Substitutions in a minibinder against a Leptospira antitoxin

The surface this binder covers is mostly helical, with leucines, isoleucines, valines and phenylalanines lying among polar and charged side chains. It belongs to a Leptospira ribbon-helix-helix domain protein, the antitoxin component of a toxin-antitoxin system.

Target sequence: MNSNLKEIDAVTEQLKSVQLALDYFKEKQLKRESVSEAAVEFVEKASLVLDRAERSEITLSEDQRRKIKNNLLKIRASLVKNQE

Starting minibinder, 65 residues: MSKKSKKILRKLRIFIYELYLNLVEIQKEKVKGSSYSEEVREARVKKYKEKIKEARKKIKKLKKE

Predicted complex (target, then binder):
């Protein structure tokens, strides 16, 4: 019962973080600025979602975890390759 | 702006919306099972369903580009 409300709060925190990252990307695009810093920051936020799921603070299905992990790997690889 | 930068940006936008979608879906289900009043649960679930629909449309459009 109380754990459900606690998880709602945890997910709310992550939703706010993701929404801020989305707004930051939109702002960078509008100003025609580099998005590299925003990309790095978002990767860190997405990693936190996985960390919280492993600590049972947020419930993610195996499919959801796999999708997030795969996307993080792809984006990190793209960021490293782009820095060459 | 290079073609590599445009590809990364597109992949990243898709990922952001997919993560957002996952979180809203989780929130919707947790609110449905919560101790909030029926009125609050119904209003919030309706809001989340709308956000899910919008996010799915955006993801579909981005994947076509």
């Amino acid at each position: 019962m109380n754990s459900n409300l606690k998880e709602i709060d945890a997910v709310t925190e992550q939703l706010k973080s993701v929404q801020l990252a989305l707004d930051y990307f939109k702002e960078k695009q509008l100003k025609r600025e580099s998005v590299s810093e925003a990309a790095v920051e978002f990767v860190e936020k997405a990693s936190l979602v996985l960390d919280r799921a492993e600590r049972s603070e947020i419930t993610l299905s195996e499919d959801q975890r796999r999708k997030i992990k795969n996307n993080l790997l792809k984006i990190r690889a793209s960021l490293v390759k782009n820095q060459e | 702006m290079s073609k590599k930068s445009k590809k990364i940006l597109r992949k990243l936008r898709i990922f952001i919306y997919e993560l957002y979608l996952n979180l809203v879906e989780i929130q919707k289900e947790k609110v449905k099972g919560s101790s909030y009043s029926e009125e609050v649960r119904e209003a919030r679930v309706k809001k989340y369903k709308e956000k899910i629909k919008e996010a799915r449309k955006k993801i579909k459009k981005l994947k076509k580009e």

The binder lays its first helix along this surface, and the loop that follows reaches the target's N-terminal end. All structures and effects on binding here are computed, not measured. Each trial alters the working design, the best design so far, and is compared with it. Substitutions are always in the binder.

Trial 1 makes S34G at a loop serine that grazes target L5 and I8. The predicted call is a large loss of binding. The variant has no reliable bound pose, but glycine may make the loop too flexible.

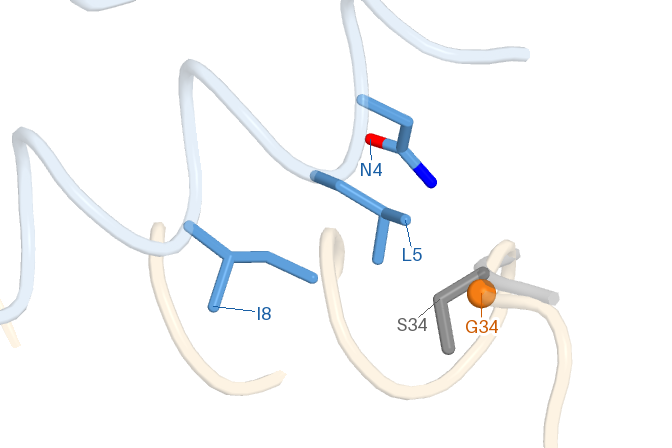
S34G overlaid on the earlier pose, with the old residue gray, the new one orange and target N4, L5 and I8 blue. These views use one predicted model apiece and draw its polar contacts as dashes; the text counts only contacts that most of the models share.

Trial 2, L12K, replaces a leucine resting against target F25, A39 and I75. The variant is predicted to associate less readily than the working design. Its placement is uncertain, and the likely cost is burying a charge among nonpolar side chains.

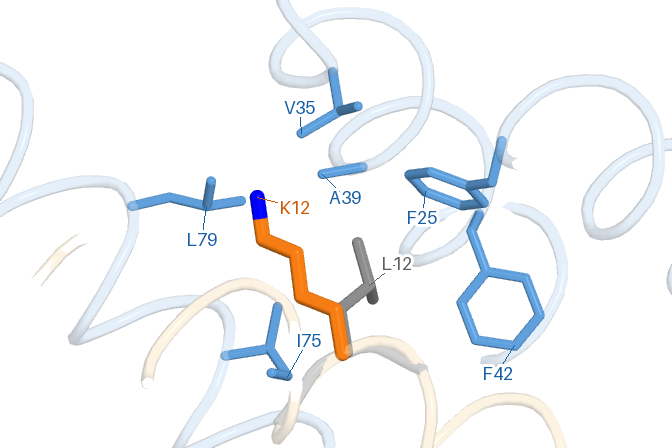
L12K overlaid on the earlier pose, near target F25, A39, I75 and L79.

Trial 3, Y17W, changes a tyrosine lying against target L22. The variant is modelled as a far weaker binder, with no dependable pose. The larger indole ring may not fit here.

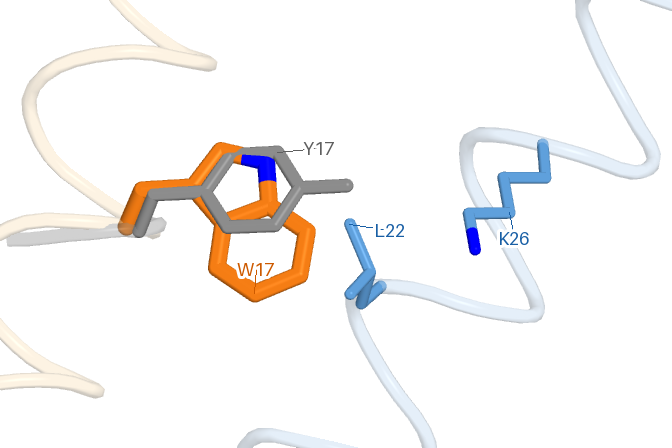
Y17W overlaid on the earlier pose, beside target L22 and K26.

Trial 4 is L12V+F15Y+L23S+E25T. Binder L12 meets the patch around target F25, binder F15 meets target F42, A46, I68, N71 and L72, and binder L23 meets target Q14 and L15. Binder E25 has no steady partner. The set seems to diminish predicted affinity sharply, and no clear pose emerges. Shrinking two leucines and adding a ring hydroxyl could erode nonpolar packing, though the effects cannot be separated.

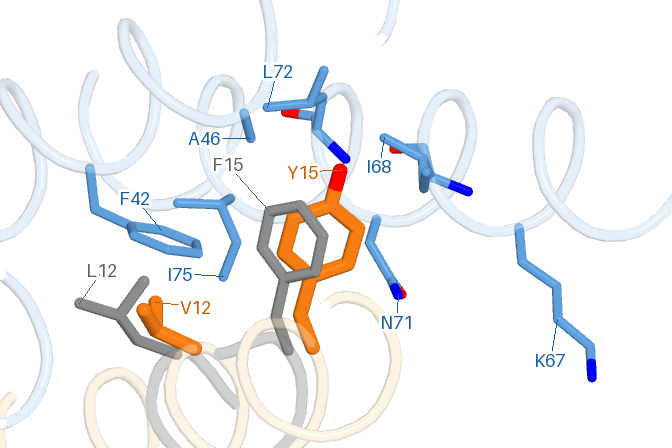
F15Y and L12V overlaid on the earlier pose, near target F42, A46, I68 and I75.

Trial 5 makes Q27R. The glutamine lies against target I8, V11 and L15, and hydrogen bonds to target T12 and the backbone of target I8. If tested, the variant is expected to come out far behind the working design. It cannot be placed with confidence, and arginine is plausibly too long and too charged for this largely nonpolar spot.

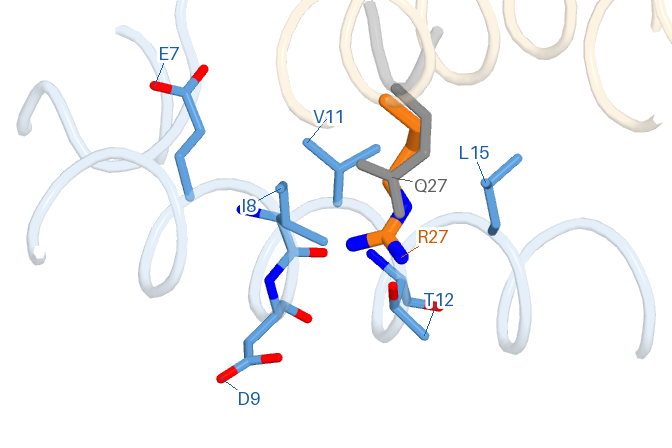
Q27R overlaid on the earlier pose, near target I8, V11, T12 and L15.

Trial 6, L19E, replaces a leucine surrounded by target V18, F42, A46 and I68. The prediction is greatly reduced binding, without a settled pose. A carboxylate here would probably shed its water and find no polar partner in return.

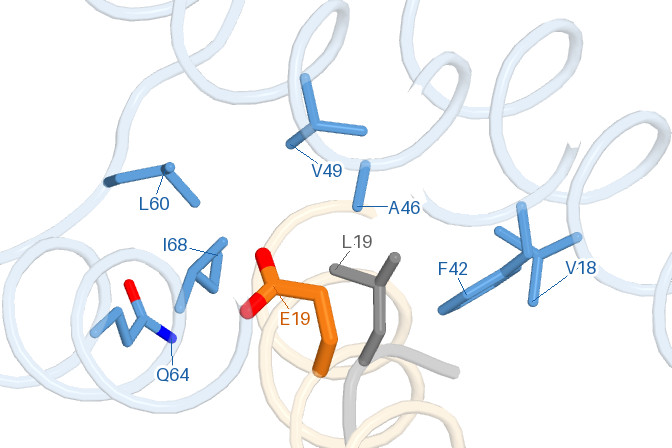
L19E overlaid on the earlier pose, among target V18, F42, A46 and I68.

Trial 7 is K11E+F15L+N22Y+Q27V. Binder K11 brushes target I75, and binder N22 brushes target Q64 and I68. Binder F15 sits by target F42, while binder Q27 bonds to target I8 and T12. The variant is computed to associate much less readily, and its contacts are unresolved. The charge reversal or the bulky tyrosine might contribute, but no one substitution can be blamed.

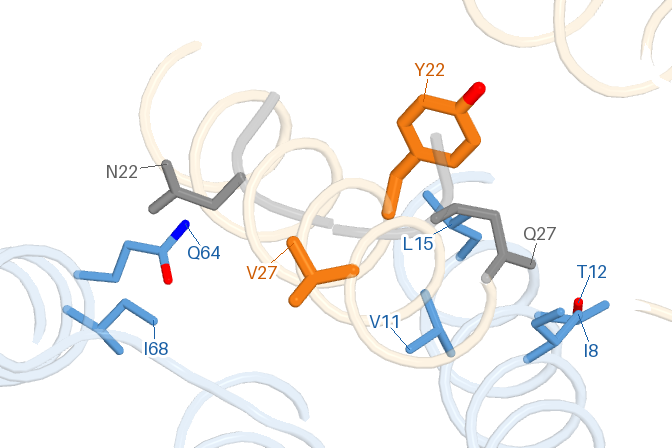
Q27V and N22Y overlaid on the earlier pose, near target V11, T12, Q64 and I68.

Trial 8 is L12K+E18K+L23I+Y36F. Besides the leucines facing target F25 and L15, it changes binder E18, which skims target N71, and binder Y36, which leans on target L5 and I8. This variant is a weaker predicted binder, with no trustworthy pose. L12K alone gives a similar result and may be enough to explain it.

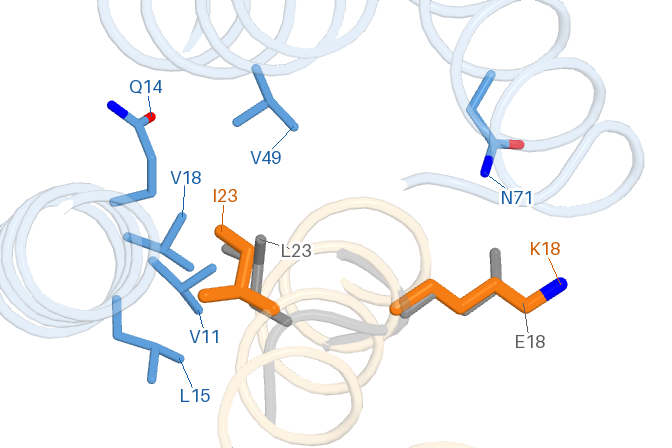
L23I and E18K overlaid on the earlier pose, near target Q14, L15, V18 and N71.

Trial 9 is L23F+I26V+S34N+S35K. Binder L23 touches target Q14 and L15, binder I26 touches target L60, and the two serines lightly meet the target's N-terminal end. Modelled affinity seems to fall steeply. There is no firm pose to inspect, but crowding at position 23, looser packing at 26 and an altered loop are all possible causes.

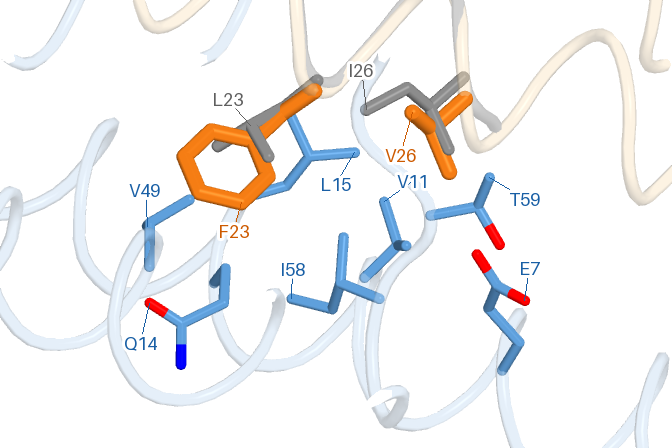
L23F and I26V overlaid on the earlier pose, near target V11, Q14, L15 and V49.

Trial 10, K4H, changes a lysine that only just reaches target N82. In a test, it is expected to come out about level with the working design. Histidine makes the same faint contact. Elsewhere, binder L23 and V31 pick up target V11 and I8 respectively, and binder Q27 loses target L15. Position 4 appears peripheral, and the substitution is not kept.

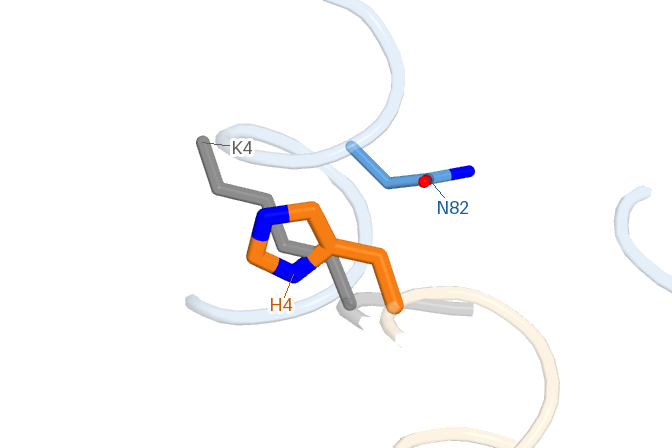
K4H beside target N82.

Trial 11 is I8K+L9M+I26H+Y36E. Binder I8 lies against target S78 and N82, and binder L9 against target Q29 and V35. Binder I26 covers target L60, and binder Y36 covers target L5 and I8. The computed call is much weaker binding, with no convincing pose. Trading several packing side chains for charged or polar ones is a plausible shared cause.

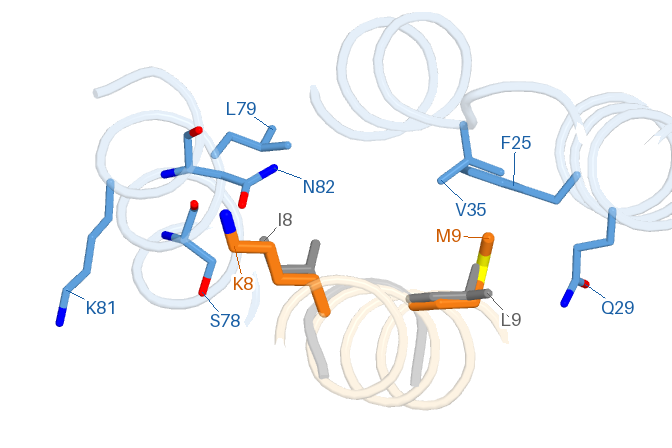
L9M and I8K overlaid on the earlier pose, near target Q29, V35, S78 and N82.

Trial 12 is L12W+E18L+I26N+K30Y. Binder L12, E18 and I26 face target F25, N71 and L60 respectively, while binder K30 touches target I8 and forms a salt bridge with target E7. The variant is predicted to associate far less readily, and its pose is undetermined. Tryptophan may crowd its site, asparagine offers less nonpolar surface, and tyrosine cannot keep the salt bridge, but their shares are unknown.

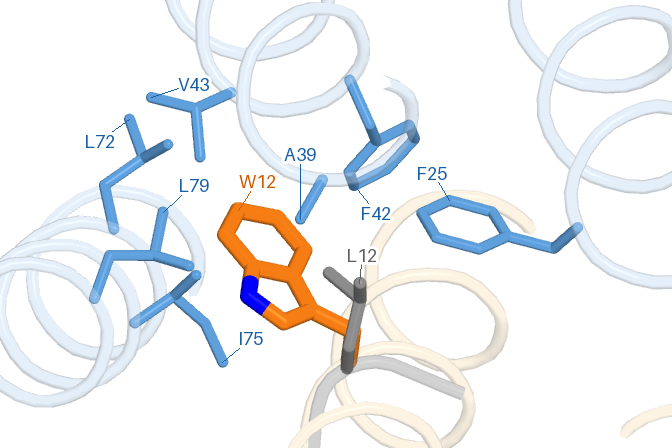
L12W overlaid on the earlier pose, among target F25, A39, F42 and I75.

Trial 13, K51L, changes a lysine in the binder's second helix that has no steady target contact. The variant is modelled as a far stronger binder and becomes the working design. Leucine makes no steady contact either, but the first helix shifts partners. Binder I8 trades target S78 for K81, and binder L12 gains target S78 and L79. Binder L9 loses target V35, and binder F15 loses target F42. These contacts do not readily explain the gain. Removing the lysine may act indirectly, by changing how the helices settle.

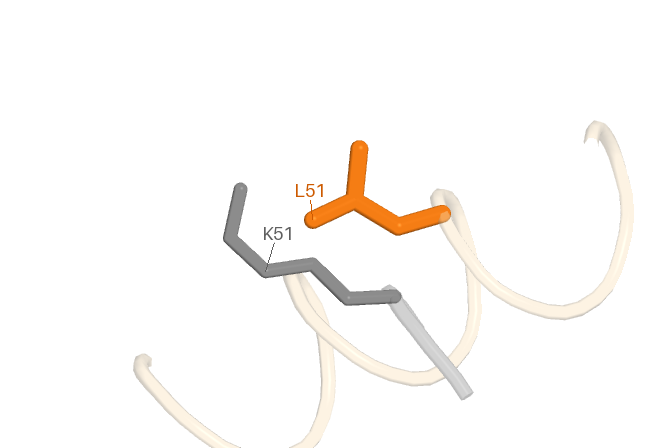
K51L, with no target residue near enough to be drawn.

Trial 14 makes E18Q at the glutamate that skims target N71. It seems to leave predicted affinity about intact. Glutamine skims the same residue, while binder N22 loses a hydrogen bond to it. The charge at position 18 appears to matter little, and E18Q is not kept.

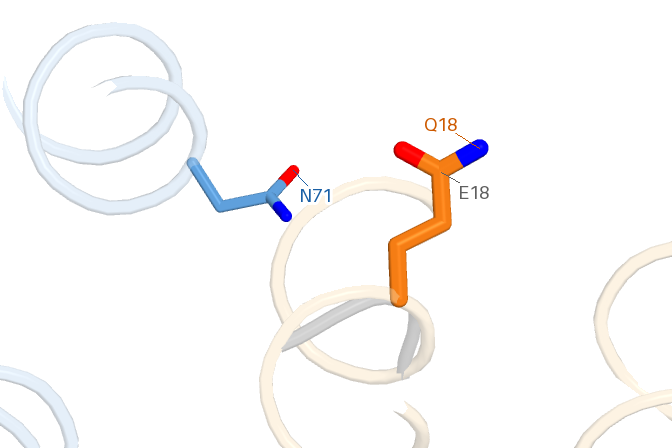
E18Q beside target N71.

Trial 15 is F15L+Y17H+Q27V+E65Q. In the working design, binder F15 rests on target K74, and binder Y17 on target L22 and K26. Binder Q27 touches target V11 and L15 and hydrogen bonds to target I8 and T12, while binder E65 has no steady partner. If tested, the variant is expected to come out ahead, and it becomes the working design.

Binder L15 now reaches target K74 and I75, binder H17 keeps the tyrosine's partners, and binder Q65 remains free. Binder V27 gives up the hydrogen bonds but still meets target V11 and L15. Elsewhere, binder Y48 gains target L15 and binder L12 loses target I75. Smaller side chains may seat the helix better, though none can be credited alone. F15L and Q27V also occur in trial 7, so their value probably depends on the accompanying substitutions.

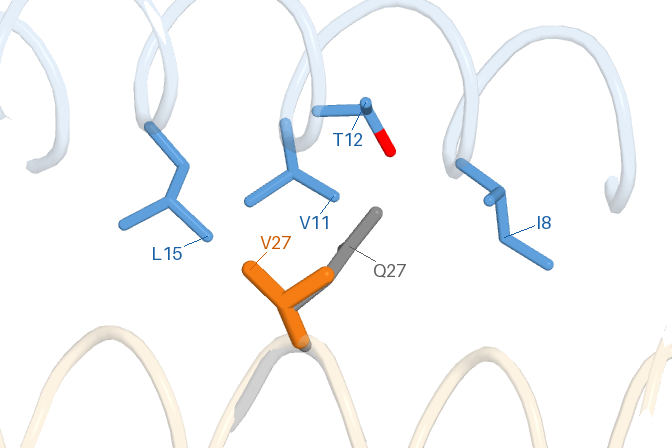
Q27V with target I8, V11, T12 and L15.

Trial 16, G33S, changes a glycine at the end of the first helix with no steady target contact. The predicted call is essentially no change in binding. Serine brushes target M1 and S3, and binder N22 loses its hydrogen bond to target N71. Such light new contacts probably add little, and glycine stays.

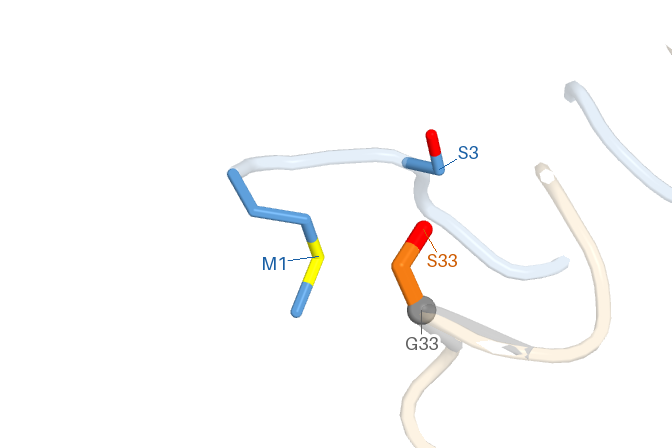
G33S near target M1 and S3.

Trial 17, L51E, replaces the second-helix leucine, which has no steady partner on the target. The variant is computed to associate about as readily as the working design, so leucine stays. Glutamate just reaches target Q19, and the bond between binder N22 and target N71 is again lost. Since such different residues serve similarly, the gain in trial 13 may owe more to losing lysine than to adding leucine.

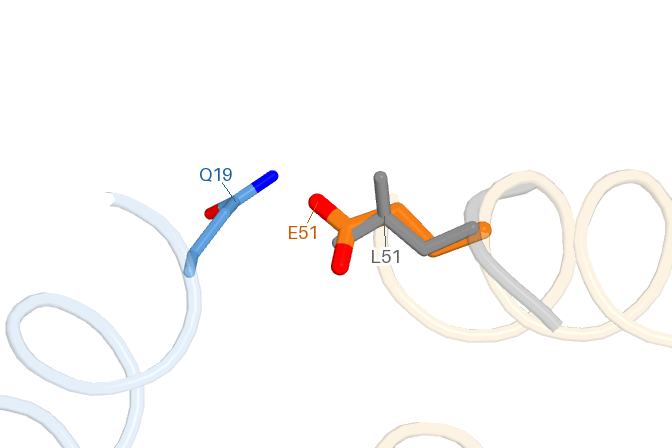
L51E near target Q19.

The best design overall carries F15L+Y17H+Q27V+K51L+E65Q. It is predicted to bind far better than the start, with a confidently modelled interface.

Final sequence: MSKKSKKILRKLRILIHELYLNLVEIVKEKVKGSSYSEEVREARVKKYKELIKEARKKIKKLKKQ

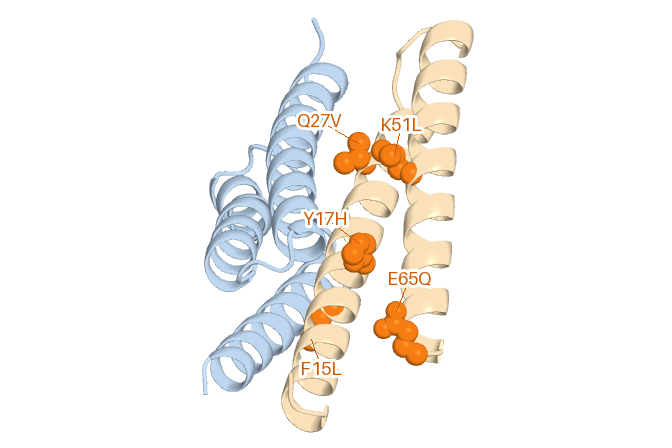
The final complex, with the target pale blue, the binder pale orange and the side chains that differ from the start as orange spheres.

The predictions favor a helix with a stripe of medium-sized aliphatic side chains. Binder L12, L15, I16 and L19 cover the region around target F25, F42 and I75. Binder L23 and I26 extend the stripe over target V18, V49, L60 and I68, and binder V24, V27 and Y48 gather around target L15. Polar partners line the edges: binder R13, Y20 and N22 hydrogen bond to target Q29, Q19 and N71 respectively, and binder K30 pairs with target E7. In the loop, binder S34 and Y36 lie over target I8.

The predictions also favor replacing the lysine at binder position 51, with leucine and glutamate doing about equally well, and they accept the compact H17 and V27 as part of a set. They argue against lysine at 12, glutamate at 19, tryptophan at 17, arginine at 27 and glycine at 34. In general, they favor keeping charge and extra bulk out of the nonpolar stripe.